# Reading a nanobody interface on coenzyme PQQ synthesis protein D

Target, coenzyme PQQ synthesis protein D from Eubacteriales: MKIKEGFILRKIAGEDIVVPIGNNIADFNGVIRLNESAGFLWKTLQEEISKEDLISSLIKEYEIDETLATKDVEGFLSILEEHKAIEGI

Starting nanobody: QVQLVESGGGLVQAGGSLRLSCAASGSISGIIRMGWYRQAPGKQRELVAVISRAAMIIYADSVEGRSTISSDNAKNTVYLQLSSLKPEDTAVYYCNAVKRPSPGSNQRADYWGQGTQVTVSS

Backbone model:
Amino acid sequence: MKIKEGFILRKIAGEDIVVPIGNNIADFNGVIRLNESAGFLWKTLQEEISKEDLISSLIKEYEIDETLATKDVEGFLSILEEHKAIEGI
Amino acid sequence: QVQLVESGGGLVQAGGSLRLSCAASGSISGIIRMGWYRQAPGKQRELVAVISRAAMIIYADSVEGRSTISSDNAKNTVYLQLSSLKPEDTAVYYCNAVKRPSPGSNQRADYWGQGTQVTVSS
């Protein structure tokens, strides 16, 4: 799994703001706001990674249990998939 | 299995603000995201805002800068703060929740509230 090319990420006041560019503008009609943990998931998905490894990375970074990390990752991926922002899913 | 109860709708003057609330109850442990949609008379239902449990938020372009979605995970409640309201924001606002599919099923479970009316007068 990997986030598609064509997004610009900026950090503003502790939040990450993501804006689509190029071909993604037509498929993505909104503005993404990411808190720190969602920003971590976004940055981690800039390279090819499995769902299992993404969950493990979140557990390691934030020291949260697997059940919570799984829900966080699945919710995050479901939004990306619906808005056509992710490939290899 | 999941009950969603919206509140906070009503009549408001243009330029005003409203805070909508949606409380989830029942079999809520599998909810992975919640959101707000709206439907104006004679129009299709459209996204307003969605938030995941990891606090990824998407706002529709039509409400960017005039709405804020937030969640209280302890209460399983999401809020939509609407500001600088315009007559074109008049609609029924629906809360939505999505649960992860059960093992061995491809069916996503979407749950909807009954809706709350927002009316913006000029």
């Amino acid at each position: 799994m990997k986030i598609k090319e064509g997004f610009i990420l900026r950090k503003i006041a502790g939040e990450d703001i993501v804006v689509p560019i190029g071909n993604n503008i037509a498929d993505f009609n909104g503005v993404i706001r990411l808190n720190e943990s969602a920003g971590f998931l976004w940055k981690t998905l800039q390279e090819e990674i499995s769902k299992e490894d993404l969950i493990s990375s979140l557990i390691k970074e934030y020291e949260i249990d697997e059940t919570l990390a799984t829900k966080d990752v699945e919710g995050f991926l479901s939004i990306l998939e619906e808005h056509k922002a992710i490939e290899g899913i | 299995q999941v009950q969603l109860v919206e509140s906070g709708g009503g009549l408001v003057q243009a330029g005003g603000s409203l805070r909508l609330s949606c409380a989830a109850s029942g079999s809520i442990s599998g909810i992975i995201r919640m959101g707000w949609y709206r439907q104006a008379p004679g129009k299709q239902r459209e996204l307003v805002a969605v938030i995941s449990r990891a606090a990824m938020i998407i706002y529709a372009d039509s409400v960017e800068g005039r709405s804020t979605i937030s969640s209280d995970n302890a209460k399983n409640t999401v809020y939509l703060q609407l500001s600088s309201l315009k007559p074109e924001d008049t609609a029924v606002y629906y809360c939505n929740a999505v649960k992860r599919p059960s093992p061995g099923s491809n069916q996503r479970a979407d749950y909807w509230g009954q809706g709350t009316q927002v009316t913006v007068s000029s």

The site is a helical face running from the target's Lys71 to Glu82, beside a strand carrying the target's Arg33. Numbering is sequential along each chain, not an antibody scheme. All structures and binding outcomes here are computed, not measured. Each mutant is built on and compared with the template, meaning the best design so far. Swaps are always in the binder, and the residues they contact are the target's.

## CDR1 against the helix

The first mutant has arginine in place of the binder's Ile32, which packs on Glu74 and Gly75. Against the target, it is predicted to perform worse than the template. No reliable pose emerges. Glycine leaves a shallow patch on the helix, which probably suits a compact hydrophobic group better than a long, charged one.

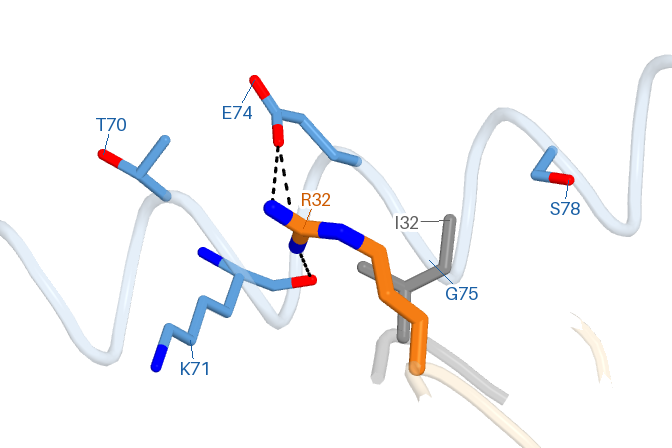
Arginine in place of binder Ile32 near Glu74 and Gly75, with the old side chain gray, the new one orange and target residues blue. The close-ups each come from a single predicted structure, whose polar contacts are dashed; some don't hold up in repeat predictions, and the text doesn't count them.

Next comes glutamine in place of Ser29, which has a backbone hydrogen bond with Lys71. The modelled grip neither tightens nor loosens. Gln29 finds no lasting contact, so that bond seems to contribute little here.

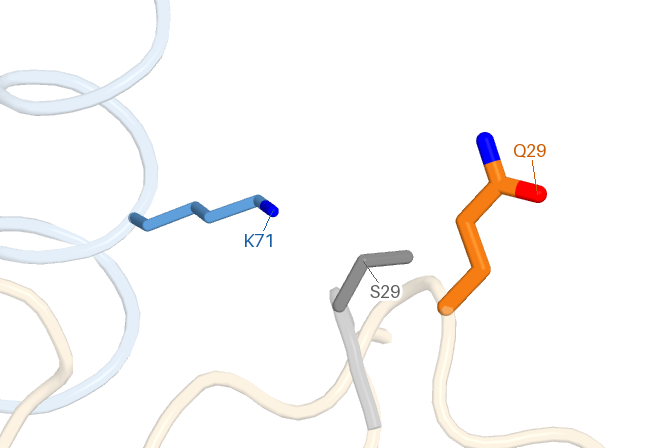
Glutamine in place of Ser29, with the target's Lys71.

## CDR2 and the CDR3 arginines

This mutant puts aspartate in place of Ser52, phenylalanine in place of Ile57 and tryptophan in place of Arg100. Ser52 has no stable contact, Ile57 grazes the target's Arg33, and Arg100 forms a salt bridge with Glu74. Binding drops, per the model, and the pose is uncertain. Tryptophan cannot keep that salt bridge, but any of the three swaps could be responsible.

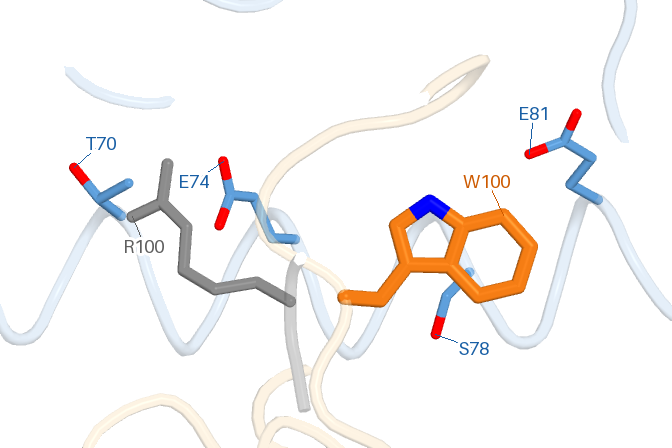
Tryptophan in place of Arg100 near Glu74 and Ser78, overlaid on the template's pose.

Another combines glutamate in place of Ser52, leucine in place of Ile58 and histidine in place of Arg108. Ile58 rests on Ile79, while Arg108 only brushes Glu82. This variant is expected to bind less tightly than the template, and it has no dependable pose. Both triples put an acid at 52, facing an acidic helix, so repulsion is plausible but unproven.

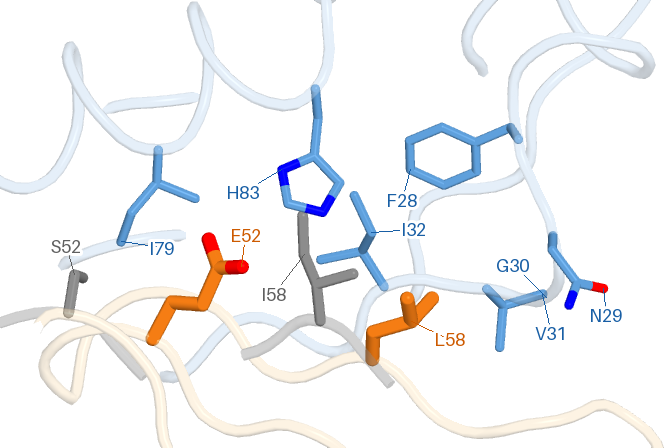
Leucine in place of Ile58 and glutamate in place of Ser52, with target residues including Phe28, Ile32 and Ile79.

Now take valine in place of Ala54, which lies against Asp72. Predicted binding is flat relative to the template. Val54 adds packing on Ala38 and Phe76 and a backbone bond with Asn35, while the binder's Arg53 gains a salt bridge to Asp72. The extra contacts bring no clear benefit, and Ala54 stays.

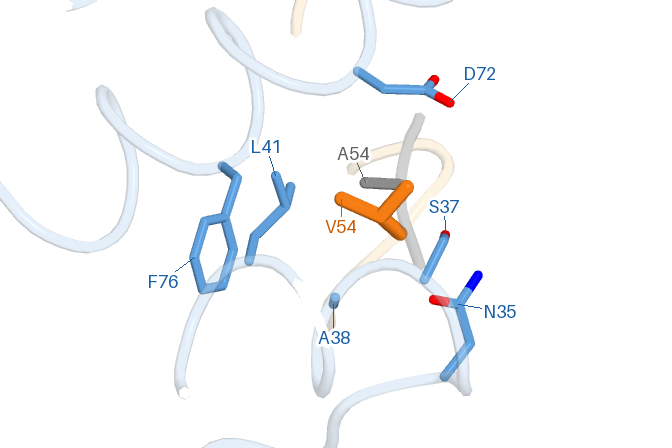
Valine in place of Ala54, with the target's Asn35, Ala38, Asp72 and Phe76.

Then there is threonine in place of Ile57, the residue grazing the target's Arg33. This form is predicted to perform better and becomes the template. Thr57 hydrogen-bonds with Asn35, including backbone to backbone, and the binder's Arg108 gains Ser78 packing and a Glu81 salt bridge. Threonine keeps isoleucine's strand-friendly branching and adds a hydroxyl, which likely suits this polar edge.

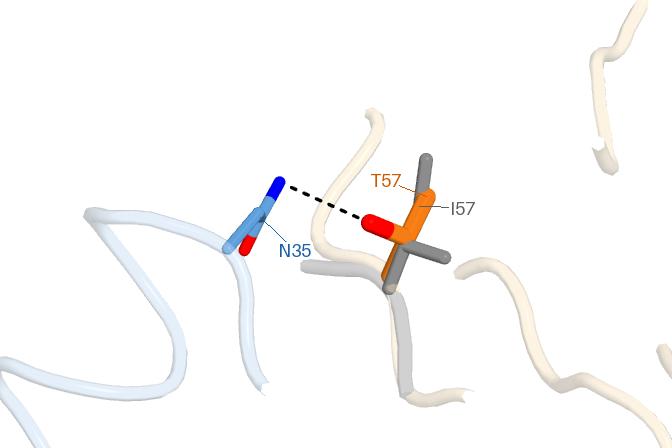
Threonine in place of Ile57 beside the target's Asn35, with the old binder overlaid on the new pose.

## The hydrophobic contacts and the CDR3 flank

The next mutant has glutamine in place of the binder's Ile32, isoleucine in place of Met56 and tryptophan in place of Tyr59. Ile32 covers Lys71, Glu74 and Gly75; Met56 fills a pocket formed by Ser37, Ala38, Leu41, Asp72 and Phe76; Tyr59 pairs with the backbone of the target's Arg33. The computed grip loosens sharply, leaving no credible pose. Three contact points change together, so the cost cannot be assigned to one.

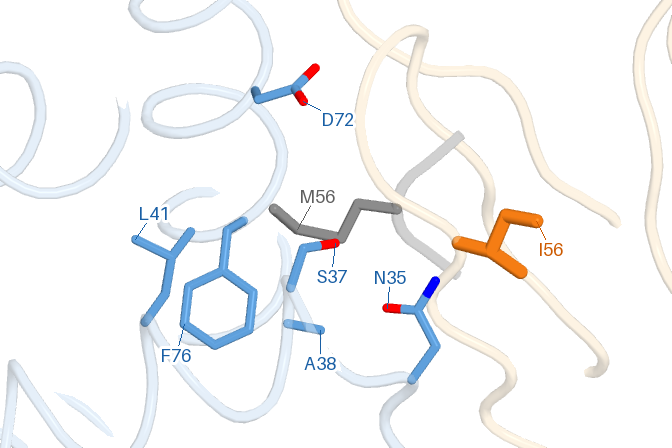
Isoleucine in place of Met56 near Ala38, Leu41 and Phe76, overlaid on the template's pose.

In CDR3, try glutamine in place of Asp110, which has no persistent target contact. Modelled binding rises greatly, and this becomes the template. Gln110 has no persistent contact either, so contacts do not explain the gain. Removing a negative charge may help against an acidic helix, or the loop may settle differently.

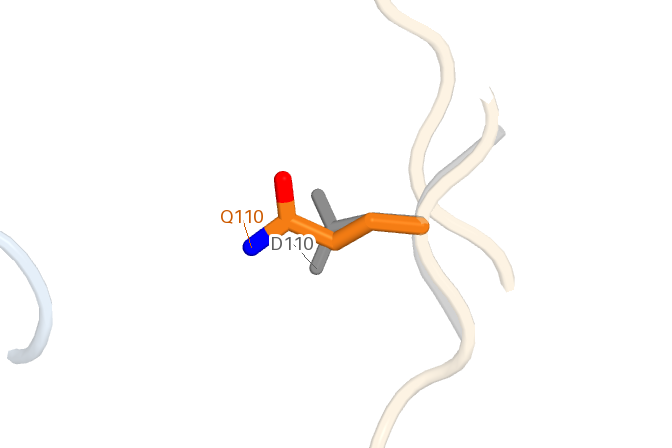
Glutamine in place of Asp110, with no target residue close enough to draw.

Back in CDR1, consider leucine in place of the binder's Ile32, still on Lys71, Glu74 and Gly75. The prediction is that it binds far less tightly than the template. Leu32 keeps Lys71 and Glu74 but loses Gly75, and the binder also loses Ser29's bond to Lys71 and Leu47's packing on His83. Together with the arginine result, this suggests that isoleucine's shape matters, beyond its hydrophobicity.

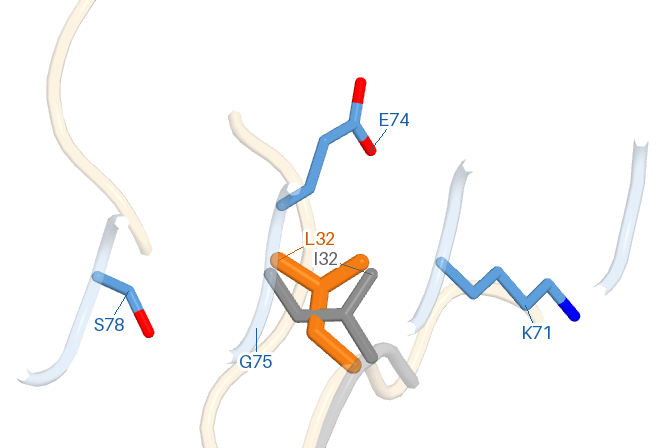
Leucine in place of binder Ile32, with the target's Lys71, Glu74 and Gly75.

## The CDR2 tip

Here we have isoleucine in place of Ala54, which now packs on Leu68 and has a backbone hydrogen bond with Asp72. Computed binding is far down on the template. Ile54 keeps both contacts and adds packing on Asp72, so the contacts offer little explanation. With the loop seated this way, a larger hydrophobic group may sit awkwardly beside the acid.

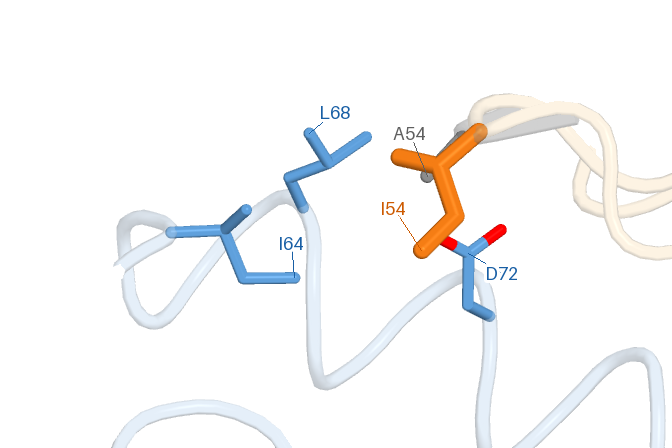
Isoleucine in place of Ala54, with the target's Ile64, Leu68 and Asp72.

The same position then takes arginine in place of Ala54, starting from those Leu68 and Asp72 contacts. This form is predicted to perform far worse. The pose shifts, and Arg54 makes only a backbone bond with Asn35, with no salt bridge to Asp72. The binder's Tyr37 also loses its packing on Glu82. The loop as it stands seems to accommodate bulk poorly.

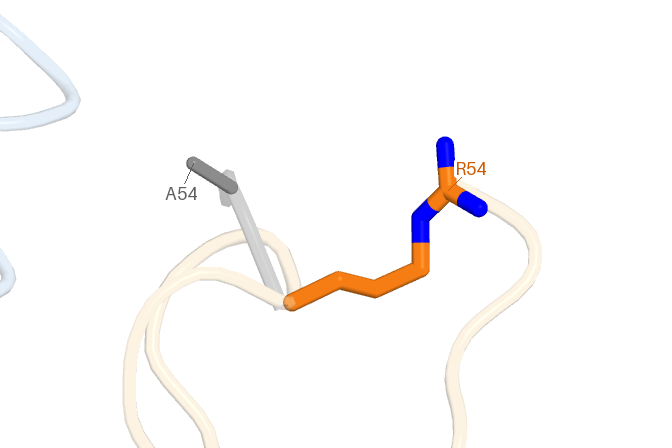
Arginine in place of Ala54, with the old binder overlaid on the new pose and no target residue close enough to draw.

## Between the strand and the helix

One mutant brings together isoleucine in place of Ser29, phenylalanine in place of Met56 and asparagine in place of Tyr59. The originals bond with Lys71, fill the Ala38 pocket and pair with the target's Arg33, respectively. The predicted grip loosens greatly, and no pose can be trusted. A rigid ring may fit the pocket less well than flexible methionine, though that swap is not tested alone.

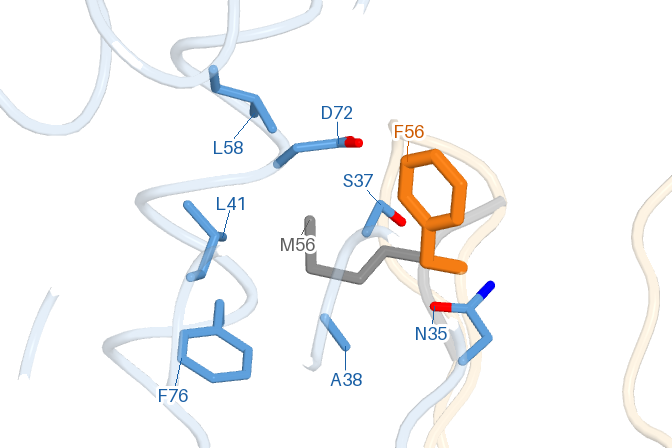
Phenylalanine in place of Met56 near Ala38, Leu41 and Phe76, overlaid on the template's pose.

Now try just leucine in place of Ile58, which packs on the target's Ile32, Leu34, Phe76 and Ile79. Binding drops steeply, per the model. The pose shifts and Leu58 lands on Phe28 and His83 instead, while the binder's Arg33 loses its Gly75 packing and Ser78 bond. Branching next to the backbone probably helps isoleucine fit this hydrophobic groove.

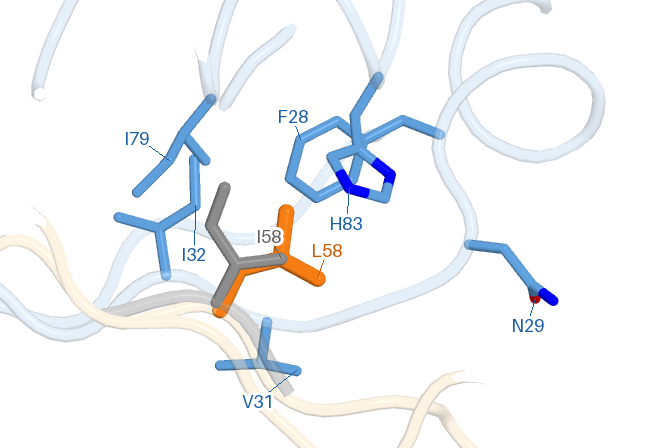
Leucine in place of Ile58 near the target's Phe28, Ile32, Ile79 and His83, with the old binder overlaid on the new pose.

Next are asparagine in place of the binder's Arg33, tyrosine in place of Val50 and threonine in place of Ile58. All three originals touch Ile79, and Arg33 also packs on Gly75, bonds to Ser78 and forms a salt bridge with Glu82. This variant is expected to bind far less tightly, and it yields no convincing pose. Rebuilding so much around Ile79 likely disrupts the packing, but the effects cannot be separated.

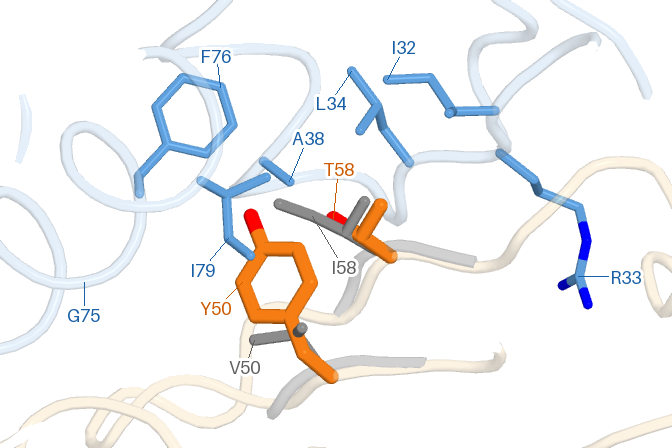
Threonine in place of Ile58 and tyrosine in place of Val50 near Leu34, Phe76 and Ile79, overlaid on the template's pose.

## CDR1 along the helix

A single swap puts serine in place of the binder's Arg33, with its contacts to Gly75, Ser78, Ile79 and Glu82. Predicted binding is far down, with no settled pose. Arginine offers a long stem for packing and a charged tip for Glu82, and serine is probably too short to do either job fully.

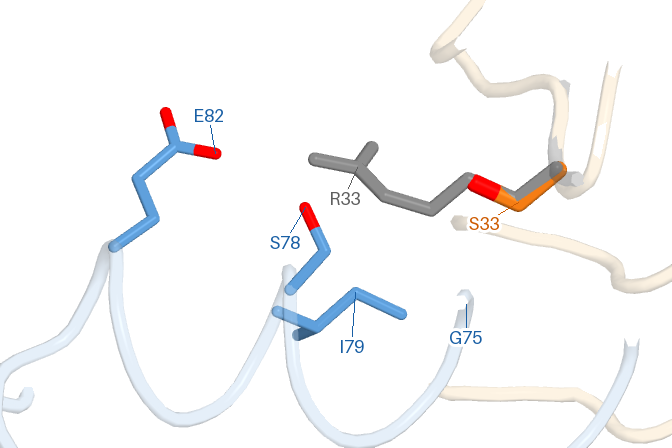
Serine in place of binder Arg33, with the target's Gly75, Ser78, Ile79 and Glu82.

Nearby comes proline in place of Ile31, which makes only glancing contact with Lys71. This form performs far worse in the model, and its pose is unreliable. So slight a contact hardly accounts for that. Proline restricts the backbone and may misplace the binder's neighbouring Ile32 and Arg33.

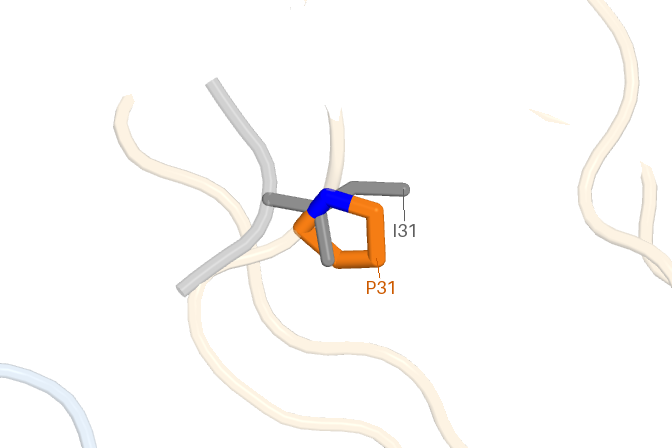
Proline in place of Ile31, with no target residue close enough to draw.

## The CDR2 turn and the flanking arginines

This mutant has alanine in place of Ser52, isoleucine in place of Ala54 and glycine in place of Ala55. Ser52 bonds to Asp72, Ala54 touches Leu68 and Asp72, and Ala55 has a backbone bond with Asn35. The modelled grip tightens, and all three swaps enter the template.

The pose shifts. Ala52 packs on Gly75, Gly55 pairs with the Asn35 backbone, and Ile54 packs on Ser37, Ala38, Leu41, Leu58, Asp72 and Phe76, taking over Met56's pocket. Met56 moves into the groove Ile58 held, and Ile58 slides toward Phe28 and His83. Since Ile54 alone is predicted to be very costly, one or both neighbouring swaps probably let the turn deliver it into the pocket.

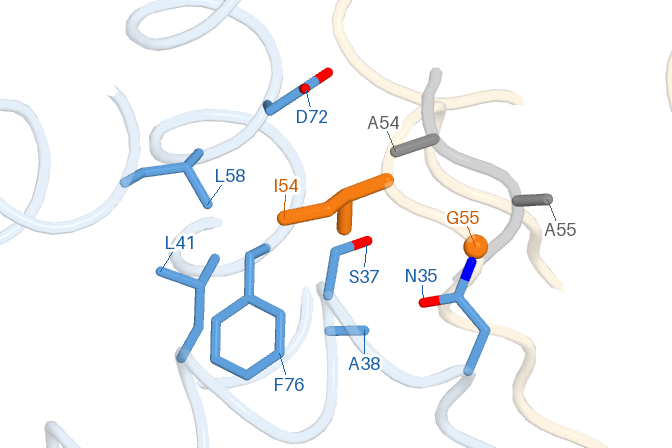
Isoleucine in place of Ala54 and glycine in place of Ala55 near Asn35, Ala38, Leu41 and Phe76, with the old binder overlaid on the new pose.

Then come serine in place of the binder's Arg33, alanine in place of Thr57 and lysine in place of Arg108. Arg33 spans Ser78, Ile79 and Glu82; Thr57 now pairs with the backbone of the target's Arg33; Arg108 touches Ser78 and Glu81. Computed binding drops. Ala57 keeps the backbone pairing and Lys108 keeps the Glu81 salt bridge, but Ser33 retains only Ile79. The lost Glu82 bridge is the likeliest cause, consistent with the earlier serine mutant, though it is not isolated here.

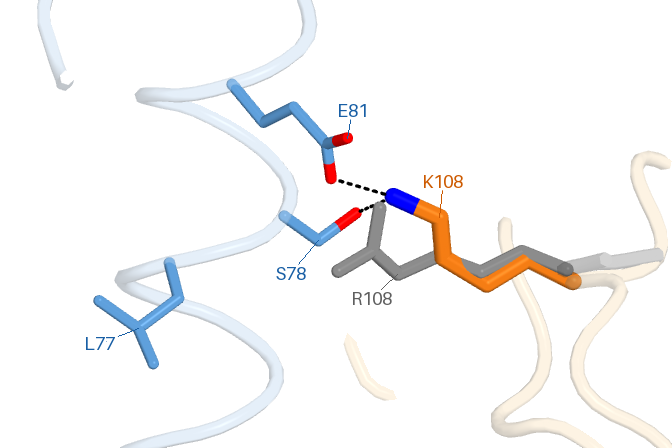
Lysine in place of Arg108, with the target's Leu77, Ser78 and Glu81.

## What the target wants

The best design carries Ala52, Ile54, Gly55, Thr57 and Gln110. It is predicted to bind far better than the start, with a confidently modelled interface.

Its sequence: QVQLVESGGGLVQAGGSLRLSCAASGSISGIIRMGWYRQAPGKQRELVAVIARIGMTIYADSVEGRSTISSDNAKNTVYLQLSSLKPEDTAVYYCNAVKRPSPGSNQRAQYWGQGTQVTVSS

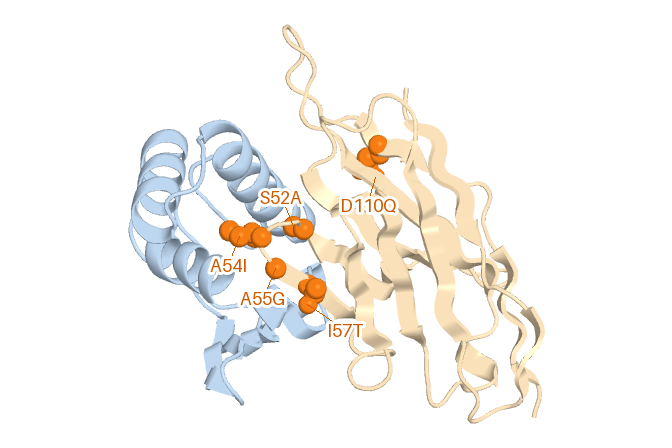
The whole final complex, with the target pale blue, the binder pale orange and side chains that differ from the start as orange spheres.

The predictions favor a hydrophobic CDR2 laid between the target's strand and helix. Binder Ile54 fills the Ala38, Leu41 and Phe76 pocket, provided it comes with the remodelled turn containing Ala52 and Gly55. Val50, Met56 and Ile58 cover the target's Ile79, while the backbones of Gly55, Thr57 and Tyr59 pair with its Asn35, Arg33 and Val31.

Along the helix, the models favor isoleucine at binder position 32, over Gly75, and a long positive side chain at 33, reaching Glu82. Binder Arg53, Arg100 and Arg108 meet Asp72, Glu74 and Glu81, although none is tested alone. Neutral glutamine is preferred to aspartate at 110, even without direct contact.

The predictions argue against leucine at binder positions 32 or 58, arginine at 32 or 54, serine at 33, proline at 31, and isoleucine at 54 without the changes around it. Acids at 52 and replacements for Met56 or Tyr59 are also suspect, though that evidence comes only from combined swaps.